The target is a DUF3224 domain-containing protein from Hyphomicrobiales.

Target sequence: MAAAKSVAHTTTQSKVEVAKYLREVLDHVSDSTMTVVETRLEENFSGGLVGKGIATHLRIERSDGTGMLTCYERITGTLDGRAGSFLLQASGFTDRHHAVHGSWEILEGSATGDLAGLRGYAAFAAMPDKSAKTGWSADTTLTYWFDQ

Starting nanobody (VHH), numbered sequentially along the chain: QVQLVETGGGLVQPGGSLRLSCTASGFTISNIGMNWVRQAPGKGLEWLSGISGSGGSIYYADSVKGRFTISRDNAKNTLYLQMNSLQPDDTAVYFCAKSYSGDEPTPGYFFGMNWGQGTQVTVSS

Folding the sequences together gives this model.
Amino acid sequence: MAAAKSVAHTTTQSKVEVAKYLREVLDHVSDSTMTVVETRLEENFSGGLVGKGIATHLRIERSDGTGMLTCYERITGTLDGRAGSFLLQASGFTDRHHAVHGSWEILEGSATGDLAGLRGYAAFAAMPDKSAKTGWSADTTLTYWFDQ
Amino acid sequence: QVQLVETGGGLVQPGGSLRLSCTASGFTISNIGMNWVRQAPGKGLEWLSGISGSGGSIYYADSVKGRFTISRDNAKNTLYLQMNSLQPDDTAVYFCAKSYSGDEPTPGYFFGMNWGQGTQVTVSS
Repeated sequence: MAAAKSVAHTTTQSKVEVAKYLREVLDHVSDSTMTVVETRLEENFSGGLVGKGIATHLRIERSDGTGMLTCYERITGTLDGRAGSFLLQASGFTDRHHAVHGSWEILEGSATGDLAGLRGYAAFAAMPDKSAKTGWSADTTLTYWFDQ
Repeated sequence: QVQLVETGGGLVQPGGSLRLSCTASGFTISNIGMNWVRQAPGKGLEWLSGISGSGGSIYYADSVKGRFTISRDNAKNTLYLQMNSLQPDDTAVYFCAKSYSGDEPTPGYFFGMNWGQGTQVTVSS
């Protein structure tokens, strides 16, 4: 019986700042406190992940300020010095304190360049941040490895 | 339920003026930071101005400082934006937005805002 292959995982921290934020209402749910929106973001990453992201979210916004989102994002740059790009799929929610929390996963087979074979998953949080040009920032904790 | 309704948009010639209104229900505007935000065609959201719930602080983005004036009427629960010296680059949908909590407006933190449906402002000769 062959032993299962073990691959070392690396954990790295990154900051995310939004450089551009487009919002389009898709649907005002009739007689409801919900709005369906599409948001498209251009994001700048720094830290372990350095580069730019182009994100498309589908969001539910509730009148009490809570909500949820799903997202695909393409990130191009470097991960701990390795250059390339990859796609991710994310989901998250906005809590009653208007902080955003969620997770994402690198889509298998999407990575390019020196990132070929990249796999991983992340947790993220976003909070108001008056020191950021856009008034908010996000932190991402990514755990990744490379397929053989 | 929080609701925000913007009115007062329209077509105006360069150099003209408009006054936008935003009537709030489901909360009291004197208890929370309030914001004006716009989105021009093909551009991202741009925070323009904010007023604290207490009314002690008023803020403007550099792009509108000196031309736009935020104000409110607490008795009508209504926020205003007086826009003067309008130029074609001011063409956008204008939104009134409630900050998530706290006295201060939240420039740039769009995820946590409650939004009105917006009102179109078009500056064209």

All structures and binding effects described here were predicted by computation, and none was measured.

## Mutant 1: F110→I

In the F110→I mutant, predicted binding was far weaker than in the starting design. F110, in the binder's CDR3 loop, had rested against Y21 on a target strand, whereas the isoleucine version could not be placed reliably. Isoleucine is hydrophobic too, so the likely problem was the loss of a flat ring to lay against the tyrosine.

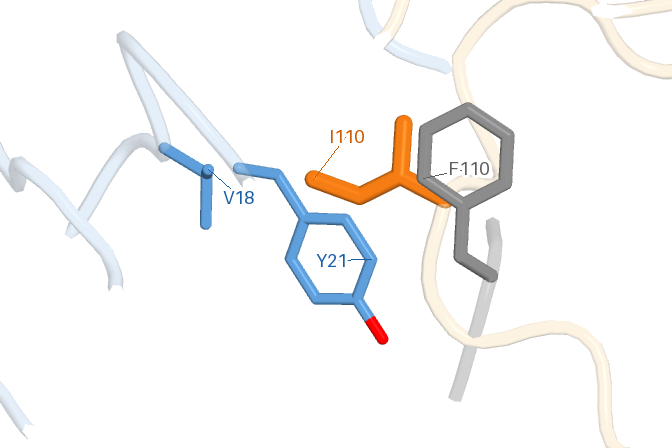
F110→I beside target V18 and Y21, with the old side chain in gray, the new one in orange and target residues in blue. In every panel, a dashed line is a polar contact in that particular model; the text follows the consensus of the predictions, so the two can differ.

## Mutant 2: P107→L

Swapping in P107→L left the nanobody a far weaker predicted binder. This CDR3 proline had only grazed T134 in a target loop, too little contact to explain the drop, and the mutant had no dependable binding geometry. Proline restricts the backbone, so it may have been holding CDR3 in shape.

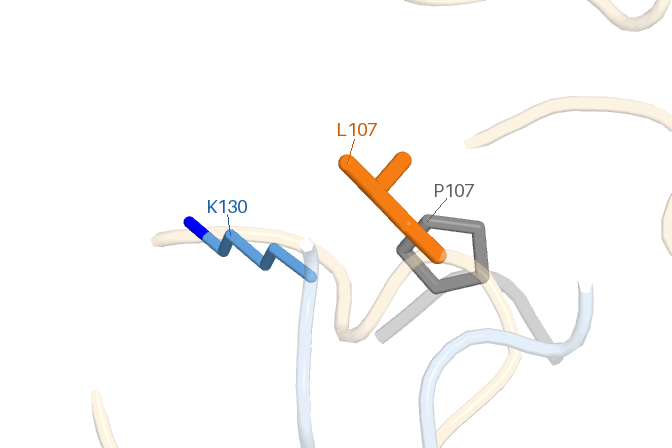
P107→L near target K130, with the mutant laid onto the earlier design's pose.

## Mutant 3: P107→R and G108→H

Relative to the start, still the best design so far, P107→R with G108→H greatly weakened the modelled association. Binder G108 had made no lasting contact, and P107 only a marginal one with target T134. The mutant's placement was uncertain. Replacing a proline and a glycine together could disturb a turn, but neither mutation could be blamed individually.

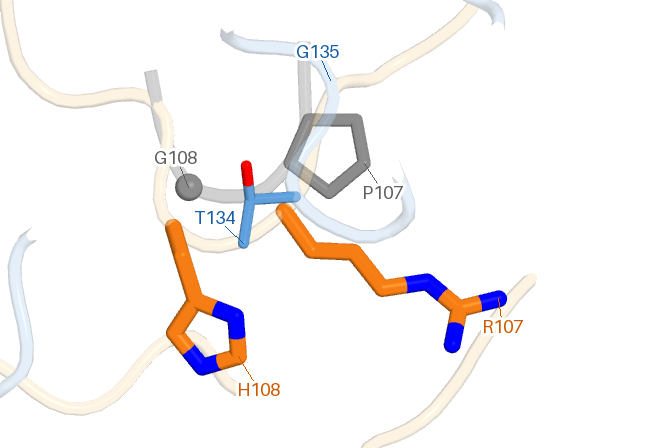
P107→R and G108→H with target T134 and G135.

## Mutant 4: Y109→R

Y109→R gave what was predicted to be a much poorer binder than the start. The CDR3 tyrosine had lain against W136 on a target strand, and no convincing complex emerged with arginine. Arginine can stack on tryptophan, but its flexible, charged side chain was apparently no substitute for the ring here.

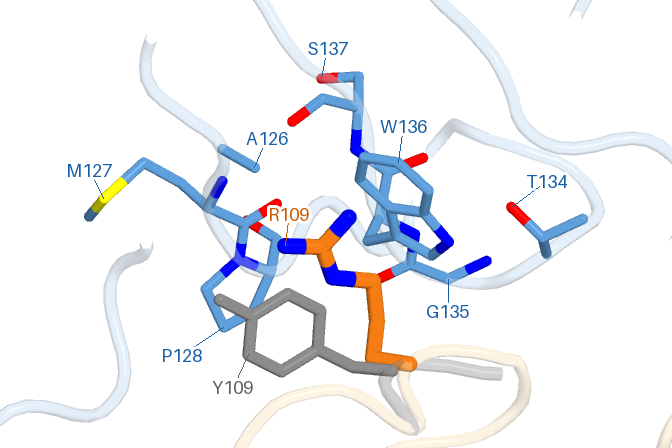
Y109→R laid onto the earlier design's pose, among target A126, M127, P128 and T134 through S137.

## Mutant 5: Y109→V

The computed effect of Y109→V was a large reduction in target engagement. Where tyrosine had met target W136, valine left the binder without a trustworthy position. Hydrophobicity alone seemed insufficient, perhaps because a short, branched side chain lacks the reach and surface of a ring.

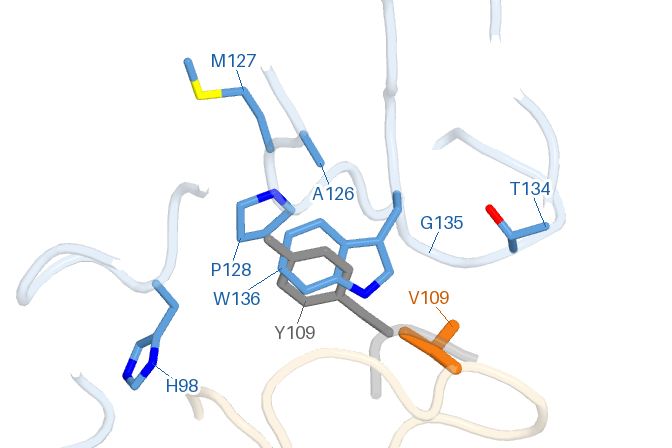
Y109→V with target residues including H98, P128 and W136.

## Mutant 6: G112→N

With G112→N, the predicted bond with the target was weaker than in the starting design. The backbone of this CDR3 glycine had hydrogen-bonded to target H98, and the mutant complex was too uncertain to show whether that survived. Adding a side chain may have hindered the close approach or backbone shape that the bond required.

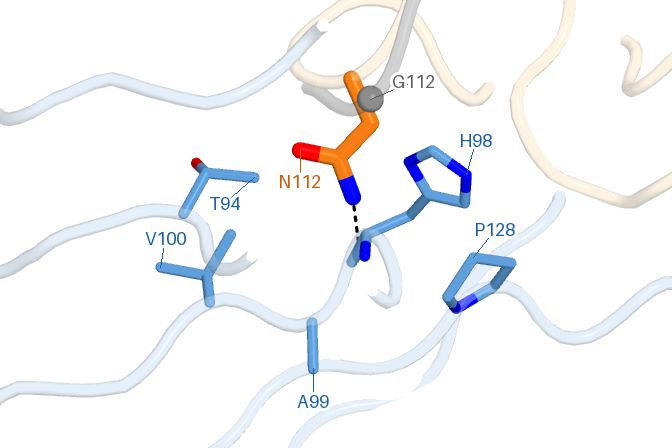
G112→N with target T94, H98, A99, V100 and P128.

## Mutant 7: G108→Y

Introducing G108→Y made the nanobody a much weaker binder in the prediction. Glycine had held no steady contact, and adding an aromatic ring produced no credible docked arrangement. A residue can matter without touching the target, and this one may have supplied backbone angles that other residues adopt poorly.

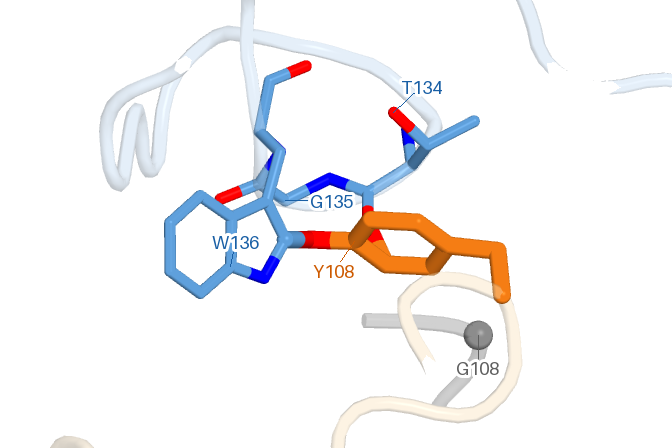
G108→Y beside target T134, G135 and W136.

## Mutant 8: P107→Y

Compared with the start, P107→Y sharply weakened the predicted association. Proline's light touch on target T134 gave way to an unresolved binding mode. Both an aliphatic and an aromatic replacement had now fared badly, which pointed toward a role for proline in shaping the loop.

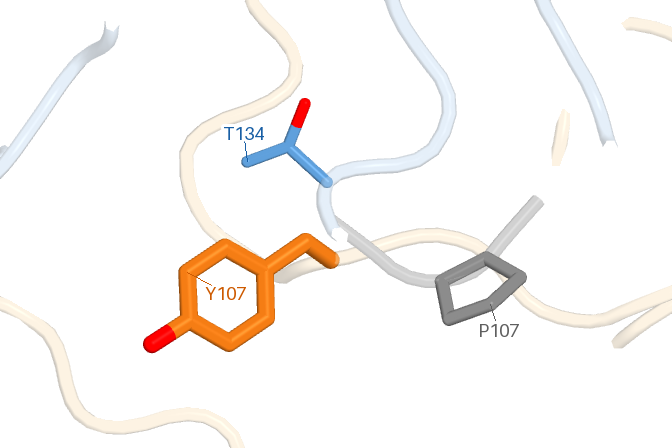
P107→Y next to target T134.

## Mutant 9: Y109→K

The Y109→K mutant was expected to bind far more poorly than the start. Its position on the target was unreliable, so no replacement for the tyrosine's contact with target W136 could be identified. Like arginine, lysine could in principle form a cation–π interaction, but nothing suggested that this compensated for the ring.

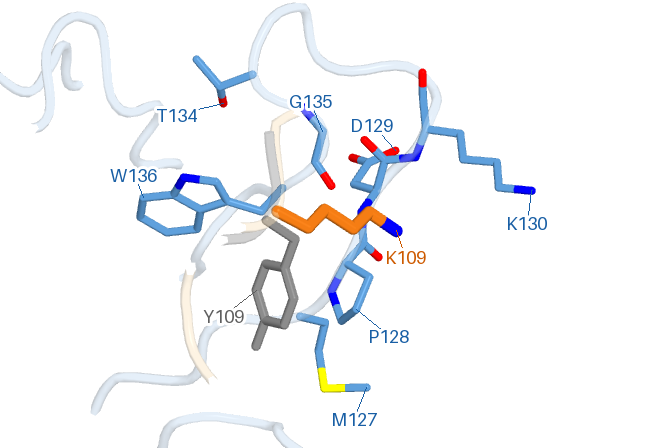
Y109→K laid onto the earlier design's pose, near target M127 through K130 and T134 through W136.

## Mutant 10: G108→E

Modelled target engagement fell steeply with G108→E. There had been no persistent glycine contact to lose, and the mutant did not settle into a clear orientation. Since glutamate and tyrosine differ so much, their shared result suggested that losing glycine mattered more than the chemistry of its replacement.

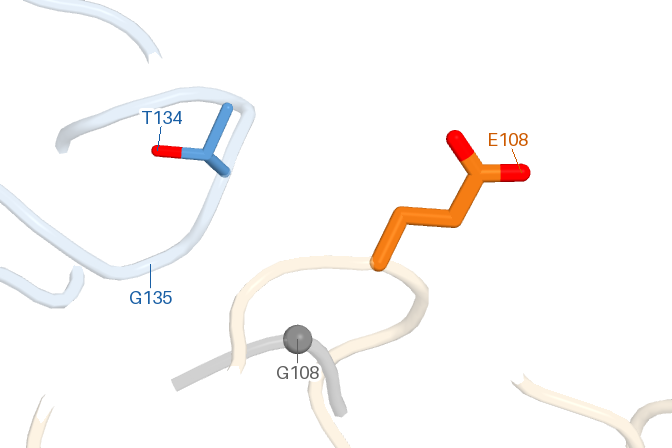
G108→E with target T134 and G135.

## Mutant 11: G108→F

In the G108→F mutant, computed binding was far weaker than in the starting design. Contacts again offered no explanation, with none stable before and no reliable complex afterward. Phenylalanine lacks tyrosine's hydroxyl, so that group was probably not the earlier problem. Crowding or backbone strain would fit all three single replacements.

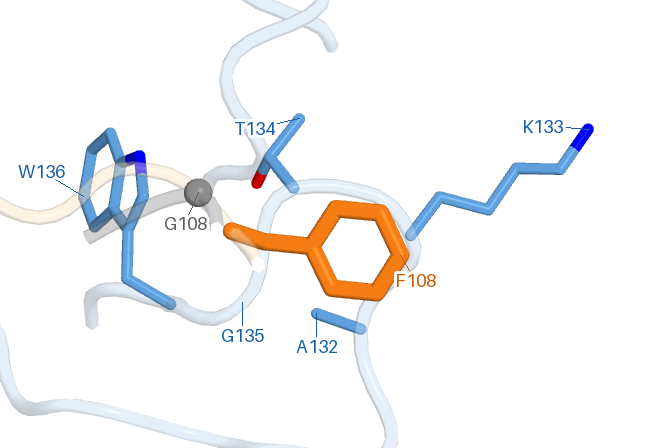
G108→F laid onto the earlier design's pose, alongside target A132 through W136.

## Mutant 12: Y109→E

Putting in Y109→E left a far weaker predicted binder, with no well-defined position on the target. A carboxylate is a poor partner for the electron-rich face of a tryptophan such as target W136. Still, positive, negative and small hydrophobic replacements had all lost heavily, making the missing tyrosine ring the simplest inference. The start remained the best design so far.

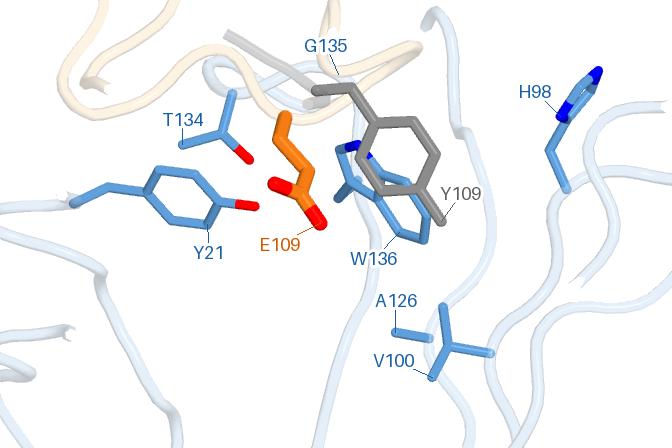
Y109→E with target residues including Y21, H98, V100 and W136.

## Mutant 13: F110→W

Relative to the start, F110→W greatly strengthened the predicted association. Tryptophan lay against target Y21, as phenylalanine had, and the backbone of binder G108 gained a hydrogen bond to target W136.

The larger ring may have covered Y21 better and seated the neighbouring stretch of CDR3 more favorably. That reading also fit the isoleucine result, since both suggested a preference for a broad aromatic surface. F110→W was carried forward in the best design so far.

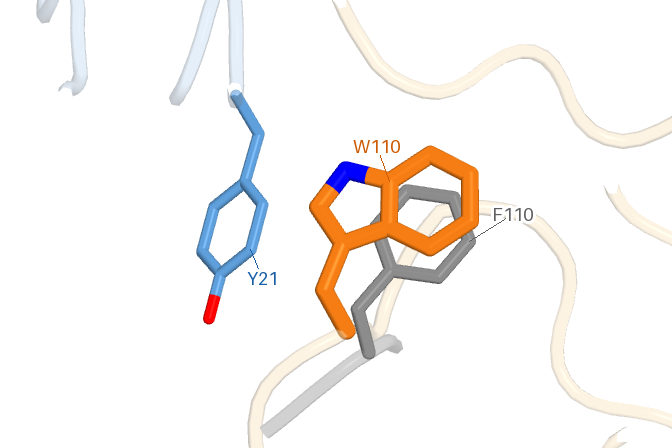
F110→W beside target Y21.

## Mutant 14: S99→D and Y100→S

Adding S99→D and Y100→S in CDR3 gave a better predicted binder than F110→W alone. Binder position 99 made no consistent target contact as either serine or aspartate. Binder Y100 had leaned on target H98 and P128, with a backbone hydrogen bond to H98, while S100 kept only the packing against H98.

Elsewhere, binder S101 now met target P128, and binder T106 met target G135. The hydrogen bond from binder G108 to target W136 was lost, as was the packing of binder F111 against target R59. The loop seemed to have resettled, although this comparison could not divide the credit between the mutations. Both were kept.

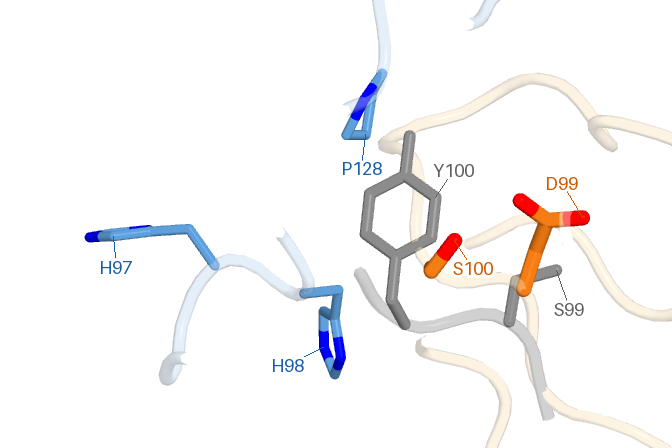
S99→D and Y100→S with target H97, H98 and P128.

## Mutant 15: S100→Y

The effect of S100→Y was reduced predicted engagement relative to the best design so far. The restored tyrosine hydrogen-bonded to the backbone of target S63 and G65, pressed against D64, G65 and H98, and bonded to H98 through its own backbone. However, binder Y109 lost its packing with target A126, and binder F111 lost target V18 and L41.

Richer contacts at one residue apparently came at the expense of the loop's overall fit. Because binder D99 stayed in place, this mutant isolated position 100 and showed that serine was preferred in that background. The contribution of D99 remained unknown, and S100 was retained.

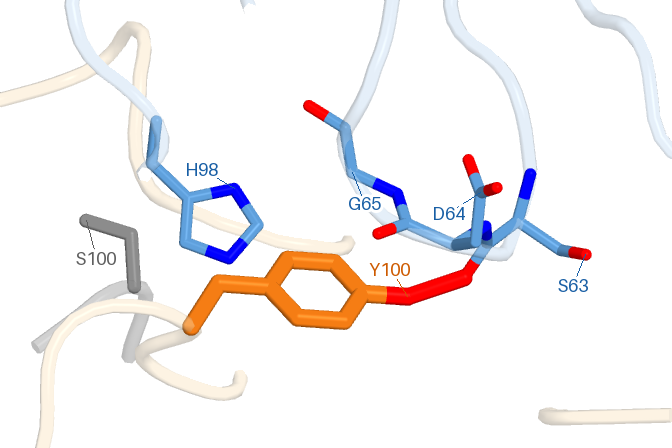
S100→Y with target S63, D64, G65 and H98, the old binder laid onto the new pose.

## Mutant 16: G108→V and W110→M

With G108→V and W110→M together, modelled binding was far weaker than in the best design so far. Binder G108 had brushed target W136 and binder W110 had rested on target Y21, but the mutant could not be positioned with any certainty. Valine restricts the backbone and methionine has no ring, so either or both could have been responsible. Neither was kept.

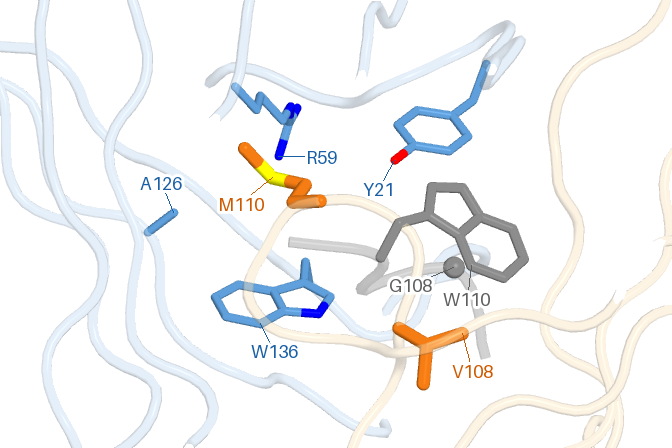
G108→V and W110→M with target Y21, R59, A126 and W136.

## Mutant 17: F111→P

Swapping in F111→P made the nanobody a stronger predicted binder than the best design so far. This CDR3 phenylalanine had contacted target V18, Y21, L41 and V100, with a backbone hydrogen bond to R59. Proline sat against target V100 and W136 instead.

Binder S100 gained a backbone hydrogen bond to target H98, while binder E104 and T106 picked up packing against target K130 and P128, respectively. Binder Y109 gave up its packing against target A126 and its hydrogen bond to that residue's backbone. Proline may have stiffened CDR3 in a shape that suited the target around P128 and K130, outweighing the lost contacts. The mutation was kept.

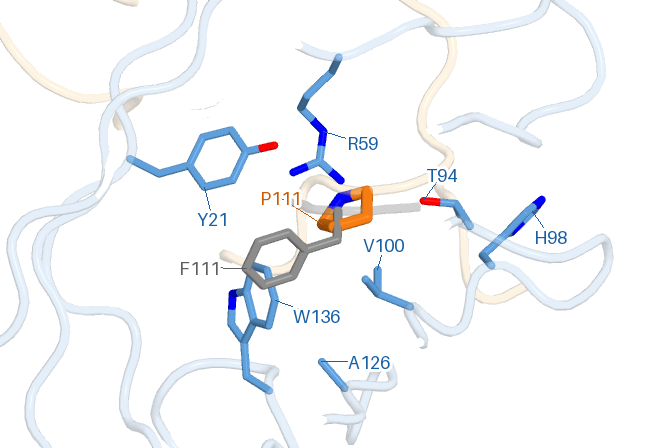
F111→P with target residues including Y21, R59, V100 and W136.

## The resulting design

The best design overall carried S99→D, Y100→S, F110→W and F111→P. It was predicted to bind far better than the start, and its interface was modelled with confidence.

Final sequence: QVQLVETGGGLVQPGGSLRLSCTASGFTISNIGMNWVRQAPGKGLEWLSGISGSGGSIYYADSVKGRFTISRDNAKNTLYLQMNSLQPDDTAVYFCAKDSSGDEPTPGYWPGMNWGQGTQVTVSS

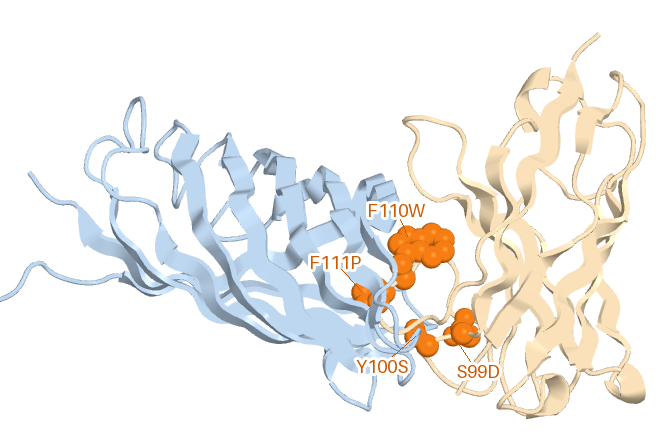
The whole final complex, with the target in pale blue, the binder in pale orange and side chains that differ from the start as orange spheres.

## What this target wants from a binder

The predictions favored aromatic residues at binder positions 109 and 110. Tryptophan was the best residue tried at 110, opposite target Y21. Binder Y109 lay against target M127, P128, G135 and W136 and hydrogen-bonded to the backbone of H98.

Around those rings, they favored small or shape-setting residues: serine at 100, proline at 107 and 111, and glycine at 108 and 112. In the final complex, the backbones of binder S100 and G108 bonded to target H98 and W136, respectively, and binder P111 touched target V100 and W136. Binder S101, E104 and T106 together covered target P128, K130 and G135.

Other contacts appeared in both the starting and final designs but were never tested by mutation. Framework Q39, L45 and W115 held the target strand bearing Y21 and R23, and CDR3 N114 bonded to the backbone of target S63.

The predictions argued against charged or aliphatic replacements for binder Y109, a non-aromatic residue at 110, and larger side chains at 107, 108 or 112. They also disfavored bulk at 100 and 111, where smaller residues gave better modelled binding despite touching less of the target themselves.